Client: How can an antibody cover a surface that mixes greasy side chains with charged glutamates and exposed backbone? My target is a bacterial VOC family protein.

Its sequence is: MAHLVTSIAHIGIRVHDLTRAEAFYALLGFEHVMGPVGPEPVAIISHPAGIEINLVLNAPAADTPNVLMDVPVKKPGITHFALRVTDLEAVQALLEGAGVTVTEGPINFPNGGRAFFVRDPDGNVVELNWAPKAAS

The starting antibody Fv is: VH: EVQLVQSGAEVKKPGASVKVSCKASGYTFTVRFMHWVRQAPGQGLEWIGYIVPGSGTAFYRRKFQGRVTMTADTSTSTVYMELSSLRSEDTAVYYCARLFSSPDGHSYWGQGTLVTVSS VL: DVQVTQSPSSLSASVGDRVTITCRSSQSLLFPNLLSVLSWYLHKPGKAPQLLIYEVSNRASGVPDRFSGSGSGTDFTLTISSLQPEDFATYYCQQRRYFPTTFGQGTKVEIK

Here is the predicted structure of the unmutated complex.
């Protein structure tokens, strides 16, 4: 049978301010490619590795809490996304040097993998994830 | 006002390297990508790659992988493109550019640097 | 890589003529439910390229309204409604939908 699903096309995240969100994701190699367009509106940022993020620009005012991670009642939903990185210490130093706070980790997994978590400027949770190649 | 000012023309022999500089002003240097594009005589525009100045991370077109290195110096707001193992086909005008299609509809380009590779 | 191919490679025209240049992509540049991502540039010898059109049909700041862009998906057109003396140049389309970004081979617009 041919595979009907082949890859992730993009991740959609809601943000309040395009310039602020783009500045954060630019640290990680995402470049603005289109927008804002449409009724929300939406802007698209893209990474050379083929990762696309849709920035949905209809968030309410700044300081709105993350509806899953910053509320006392835990409900089903997407809690975060993870970006595979080639050098975890380098990306941590980069983000911390730009004033981004590590909110969890670094975590060492039993399989030799490692990760840490940050927030984008709108409180979306981003994991930076490193995996040893020999573990395949 | 955004300005991109490049280093002067270079003449090189095959097998040498060239390093072209691009000094930026008028915007936040660390958060905007700097692209490099060249035009050989009688040819069209050819994209080489870009660098994220804040992180120093660079991405290159496969054709140039292994021969090109892009770096940034945030203290001087300057990016550099070094091309090694030069061939006569690398004779071109090299541009740095801030390629941007929205939201304000501006792009900004350096004045160009002629690199001539001849024996 | 996604290839963009322009037609014609060159043309001769007079001041006042309507000029049309086409750009065809090897792959759709459309983001579903949004727009296609294609830009047009003007380039004169000894000068830096100048952005004319972004996102298919939006004129860049300061670009006269005689320049217009249209198209979607794989087929795009730049139109100059009434050619002026300063418009004799080489025109390039560029796709930015997919990495790496690529330029068309160029269309040289020459004075007749």
């Amino acid at each position: 049978m041919a595979h009907l699903v082949t890859s992730i096309a993009h991740i959609g995240i809601r943000v309040h301010d395009l310039t602020r969100a783009e500045a954060f994701y630019a640290l990680l190699g995402f470049e603005h490619v289109m927008g804002p367009v449409g009724p929300e509106p939406v802007a698209i940022i893209s990474h050379p590795a083929g990762i696309e993020i849709n920035l949905v620009l209809n968030a309410p005012a700044a300081d709105t809490p993350n509806v899953l991670m910053d509320v006392p009642v835990k409900k089903p939903g997407i809690t975060h996304f993870a970006l595979r990185v080639t050098d975890l210490e380098a990306v941590q130093a980069l983000l911390e040097g730009a004033g981004v706070t590590v909110t969890e980790g670094p975590i060492n997994f039993p399989n030799g993998g490692r990760a840490f978590f940050v927030r984008d400027p709108d409180g979306n949770v981003v994991e930076l994830n490193w995996a040893p190649k020999a573990a395949s | 006002e955004v300005q991109l000012v490049q280093s002067g023309a270079e003449v090189k022999k095959p097998g040498a390297s060239v390093k072209v500089s691009c000094k930026a002003s008028g915007y936040t240097f660390t958060v905007r990508f700097m692209h490099w594009v060249r035009q050989a005589p009688g040819q069209g525009l050819e994209w080489i790659g870009y660098i994220v100045p804040g992180s120093g991370t660079a991405f290159y077109r496969r054709k140039f992988q292994g021969r090109v290195t892009m770096t940034a110096d945030t203290s001087t707001s300057t990016v550099y493109m070094e091309l090694s193992s030069l061939r006569s086909e690398d004779t071109a005008v090299y541009y740095c550019a801030r390629l941007f299609s929205s939201p304000d509809g501006h792009s900004y380009w350096g004045q160009g640097t002629l690199v001539t590779v001849s024996s | 890589d996604v290839q963009v191919t322009q037609s014609p490679s060159s043309l001769s025209a007079s001041v006042g003529d309507r000029v049309t240049i086409t750009c065809r992509s090897s792959q759709s540049l459309l983001f579903p439910n949004l727009l296609s991502v294609l830009s047009w540039y003007l380039h004169k010898p000894g000068k830096a390229p100048q952005l004319l059109i972004y996102e298919v049909s939006n004129r860049a700041s300061g670009v006269p309204d005689r320049f217009s862009g249209s198209g979607s998906g794989t087929d795009f057109t730049l139109t100059i409604s009434s050619l002026q003396p300063e418009d004799f140049a080489t025109y390039y389309c560029q796709q930015r939908r997919y990495f790496p970004t690529t330029f068309g081979q160029g269309t040289k617009v020459e004075i007749k």

Consultant: It has to bury the nonpolar patches while giving partners to any polar groups it shields from water. Every structure and binding effect here comes from computation, and none is measured. Numbering runs sequentially along each chain, without an antibody scheme.

Client: Light E55 hydrogen-bonds to the backbone of target G35. What does light E55→H do?

Consultant: The modelled interaction gets much weaker, and no reliable binding arrangement emerges. Histidine probably cannot replace the carboxylate as a partner for that backbone.

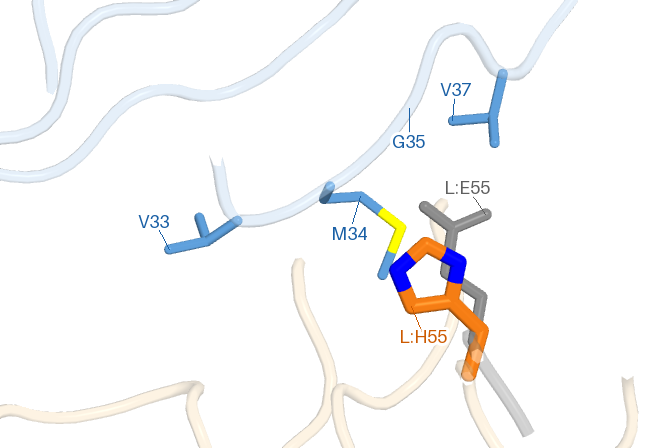
Light E55→H is shown with the old side chain gray, the new one orange, and target V33, M34, G35 and V37 blue. Throughout, dashed lines are the polar contacts of just the one model drawn; only those that persist from model to model count as bonds in the text.

Client: And light V37→Y, where the valine rests against target M34?

Consultant: Predicted affinity decreases sharply, leaving the antibody's placement uncertain. Tyrosine may be too bulky for that space.

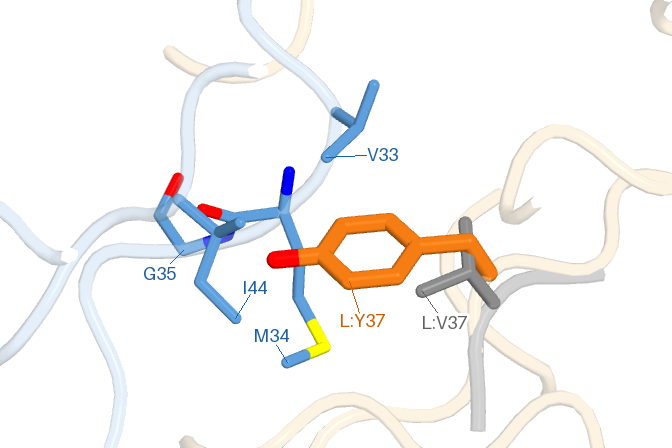
Light V37→Y is overlaid on the earlier design's pose, with target V33, M34, G35 and I44.

Client: What about heavy V31→L/light S36→W? The valine grazes target A23 and A26, and the serine grazes target M34.

Consultant: The predicted effect is strongly negative, with no trustworthy complex. Both side chains grow, so crowding is plausible, but either could be responsible.

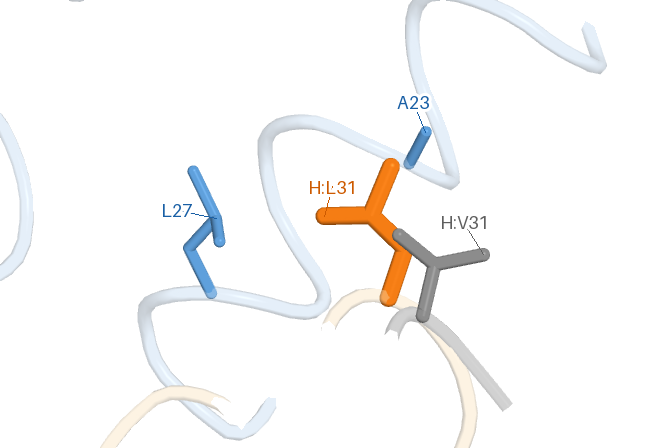
Heavy V31→L appears with target A23 and L27.

Client: Light R97 forms a salt bridge with target E52. How does light R97→Y fare?

Consultant: It is predicted to weaken binding greatly. The new contacts are unresolved, but a neutral ring cannot supply the charge pairing, which likely matters.

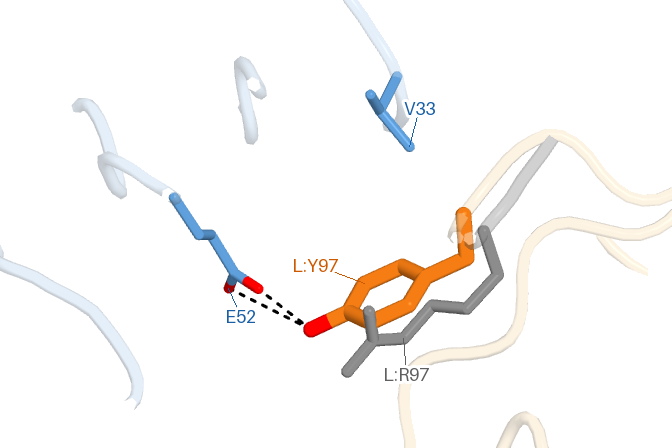
Light R97→Y appears with target V33 and E52.

Client: Take light F31→I/R97→N, which changes both that arginine and a ring lying against target V33, M34 and I44.

Consultant: The modelled interaction is far weaker, with no dependable pose. I suspect the lost salt bridge, though this variant cannot separate the substitutions.

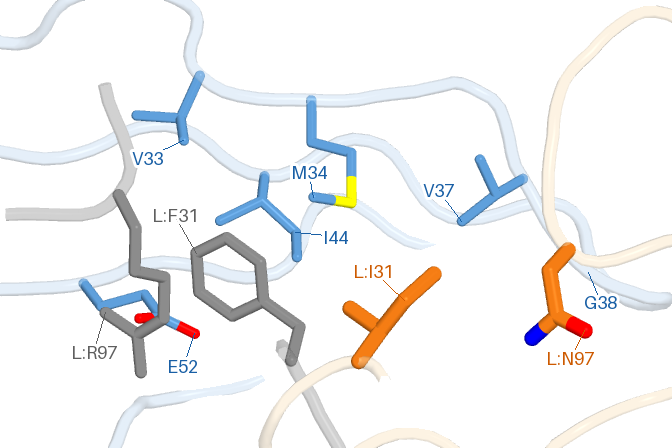
Light F31→I/R97→N is drawn with target V33, M34, V37, G38, I44 and E52.

Client: What if only that ring changes, with light F31→N?

Consultant: Predicted affinity holds about level, so the start remains the best design so far. Asparagine only brushes target M34, I44 and E52, and light L34 loses its packing. Gains elsewhere may compensate: heavy R32 pairs with target E22, heavy F100 meets target H32, and light P32 meets target A9.

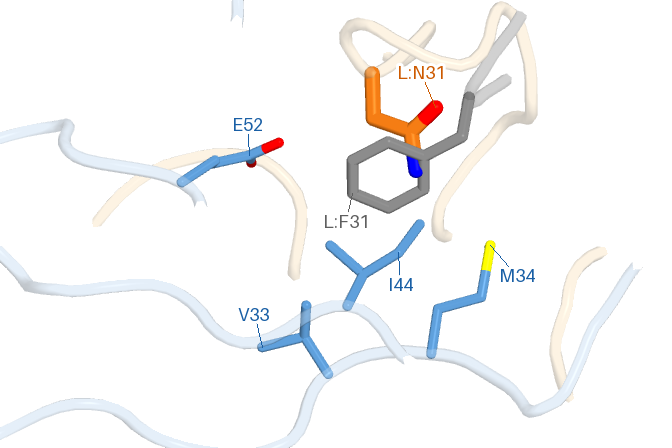
Light F31→N appears with target V33, M34, I44 and E52.

Client: Heavy F59 sits against target H47 and P48. What comes of heavy F59→V?

Consultant: The predicted effect is negative. Valine keeps target P48 but seems too short to reach target H47.

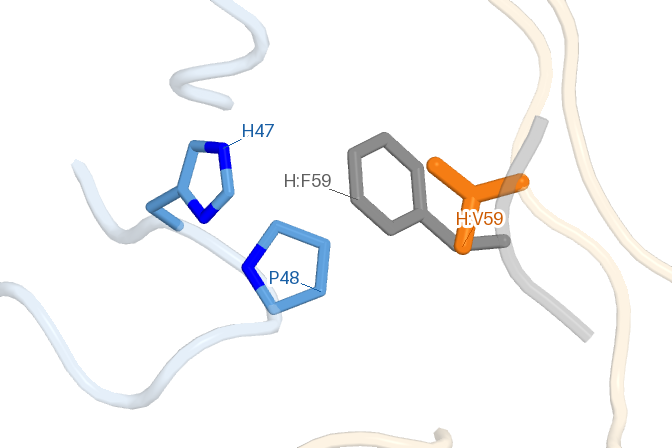
Heavy F59→V is shown with target H47 and P48.

Client: And heavy V52→S, in CDR-H2, where valine just skims target A26 and G29?

Consultant: Predicted affinity increases, making this the best design so far. Serine hydrogen-bonds to the backbone of target A26, probably satisfying a polar group that valine cannot. Heavy S55 also gains contact with target L27, and heavy R32 forms a salt bridge with target E22.

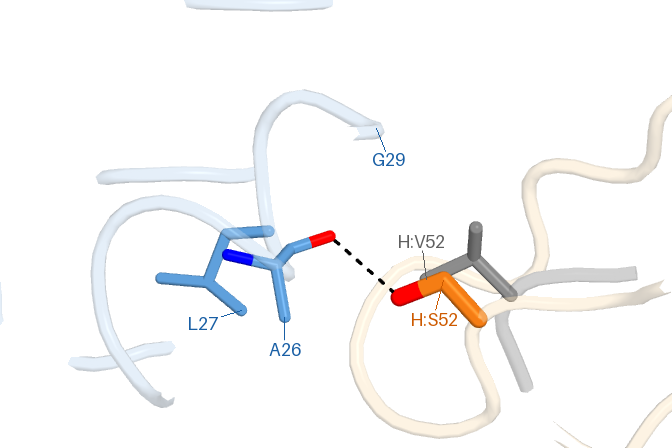
Heavy V52→S appears with target A26, L27 and G29.

Client: On that background, consider heavy S102→W/light L34→F. The serine hydrogen-bonds to the backbone of target G35, and the leucine touches target M34, V37 and I44.

Consultant: The modelled interaction gets stronger, and both substitutions carry forward. Tryptophan trades the hydrogen bond for packing against target L18 and P36, while phenylalanine keeps leucine's partners and adds target V42. Burying more nonpolar surface likely helps, though neither substitution can be credited alone.

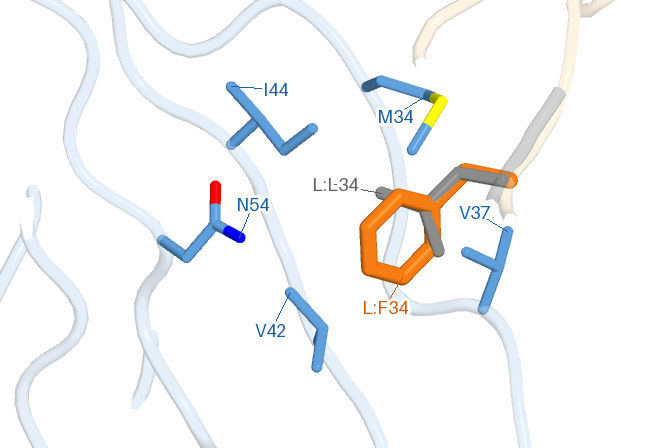
Light L34→F is drawn with target M34, V37, V42, I44 and N54.

Client: What about heavy F33→K/F59→L? The first ring covers target A26, G29, F30 and E31, and the second now touches target G29, H47 and P48.

Consultant: Predicted affinity falls steeply, and the complex is poorly defined. Losing aromatic packing or burying lysine's charge could explain it, but their shares are unknown.

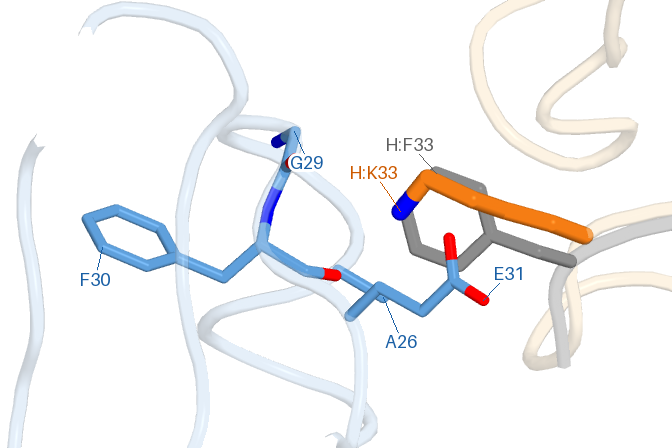
Heavy F33→K appears with target A26, G29, F30 and E31.

Client: How about light R97→T, at the salt bridge to target E52?

Consultant: This is predicted to weaken binding severely, with no settled pose. Threonine is polar but short and uncharged, again suggesting that the glutamate needs a positive partner.

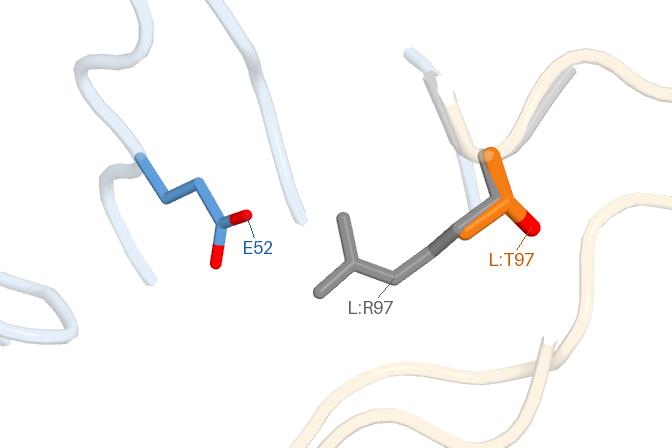
Light R97→T is overlaid on the earlier design's pose, with target E52.

Client: And heavy S52→A/light R97→Y, changing the partners of the target's A26 backbone and E52 side chain?

Consultant: The predicted effect is heavily negative, and the geometry is unreliable. Tyrosine alone already carries a large penalty in the starting design, so this says little about alanine.

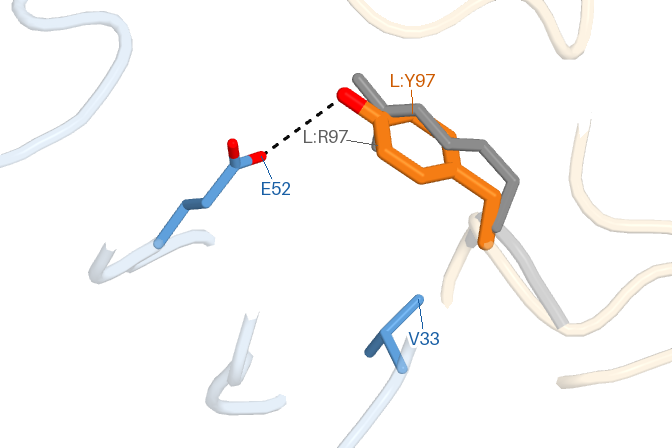
Light R97→Y is shown with target V33 and E52.

Client: Heavy T57 has no consistent contact with the target. What does heavy T57→L do?

Consultant: It is predicted to strengthen binding and joins the best design so far. Leucine reaches target L28 and L94, apparently extending the interface over a nonpolar helical patch. Heavy S55 also gains a hydrogen bond to the backbone of target L27.

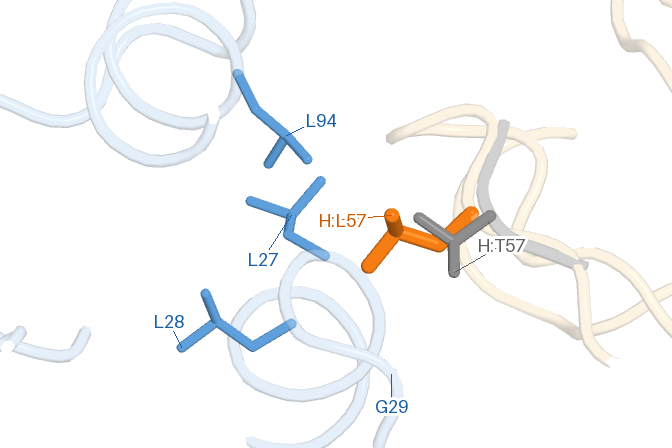
Heavy T57→L appears with target L27, L28, G29 and L94.

Client: What about heavy S52→L, where serine bonds to the backbone of target A26?

Consultant: The modelled interaction gets weaker. Leucine lies against target A26 and L27, but heavy S55 loses its hold on target L27, and heavy Y50 leaves target P48. As the comparison with valine suggests, a small hydrogen-bond donor seems to fit better here than a greasy group.

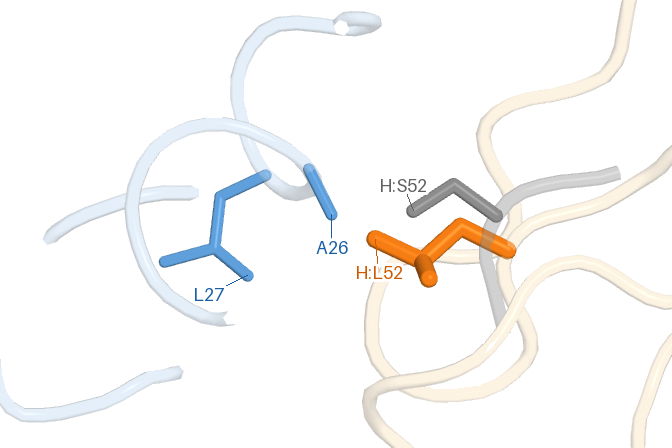
Heavy S52→L is drawn with target A26 and L27.

Client: Heavy R32 pairs with target E22. How does heavy R32→I fare?

Consultant: The predicted effect is roughly neutral, and arginine stays. Isoleucine makes no lasting contact, while heavy W102 picks up target H32. Either that compensates or this salt bridge may contribute little.

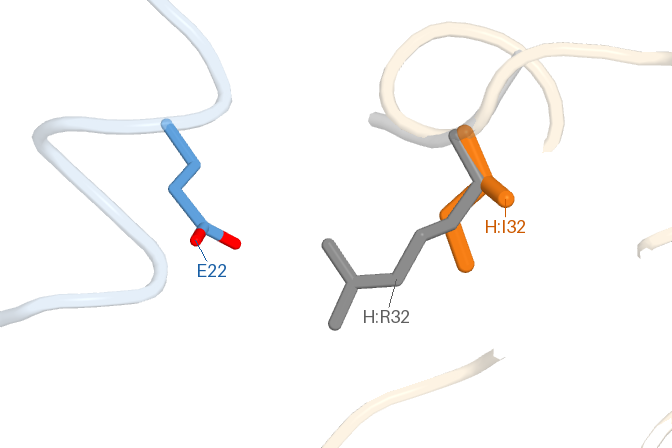
Heavy R32→I appears with target E22.

Client: And light F31→I alone, where the ring meets target V33, M34 and I44?

Consultant: Predicted affinity is essentially unchanged, so phenylalanine stays. Isoleucine retains target M34 and I44, and light V37 takes over target V33, although some neighbouring CDR-L1 packing is lost. That tolerance points to light R97→N as the likely cause in the earlier pair.

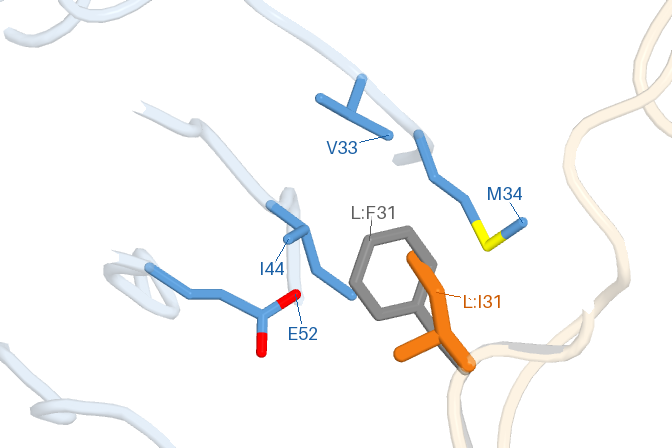
Light F31→I is shown with target V33, M34, I44 and E52.

Client: Light F34 contacts target M34, V37, V42 and I44. What happens with light F34→Y?

Consultant: The modelled interaction stays about as strong, and the substitution is not kept. Tyrosine touches the same residues, so its hydroxyl appears to add little.

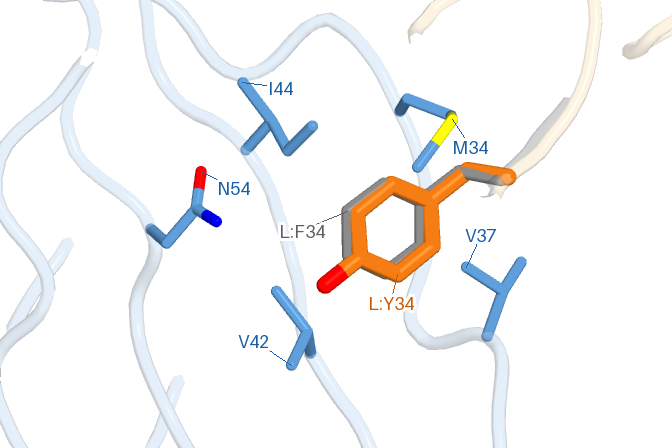
Light F34→Y appears with target M34, V37, V42, I44 and N54.

Client: Which design ranks highest overall?

Consultant: The one carrying heavy V52→S/T57→L/S102→W and light L34→F. Its predicted binding is far stronger than the start's, and its interface is modelled with confidence.

Its sequence is: VH: EVQLVQSGAEVKKPGASVKVSCKASGYTFTVRFMHWVRQAPGQGLEWIGYISPGSGLAFYRRKFQGRVTMTADTSTSTVYMELSSLRSEDTAVYYCARLFSWPDGHSYWGQGTLVTVSS VL: DVQVTQSPSSLSASVGDRVTITCRSSQSLLFPNFLSVLSWYLHKPGKAPQLLIYEVSNRASGVPDRFSGSGSGTDFTLTISSLQPEDFATYYCQQRRYFPTTFGQGTKVEIK

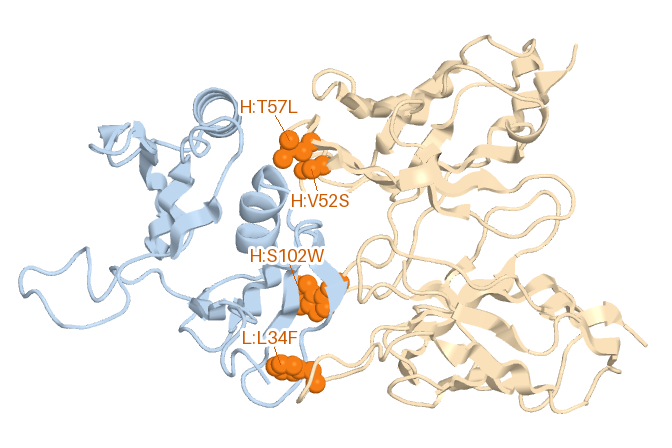
The whole final complex is shown with the target pale blue, the binder pale orange, and side chains that differ from the start as orange spheres.

Client: So what does this target want from a binder?

Consultant: The predictions favor specific polar partners amid nonpolar packing. They favor arginine at light 97 for target E52, glutamate at light 55 for the backbone of target G35, and serine at heavy 52 for the backbone of target A26. Light R96 and heavy H35 also engage target E31, though no variant tests them.

For packing, they favor leucine at heavy 57 and phenylalanine at heavy 59. Aromatic rings at heavy 33, heavy 102 and light 34 also look suitable, although their advantage is seen only through paired substitutions. Light 31 and heavy 32 tolerate the replacements tried. The predictions argue against neutral residues at light 97, histidine at light 55, a bulky ring at light 37, a short side chain at heavy 59, and greasy ones at heavy 52.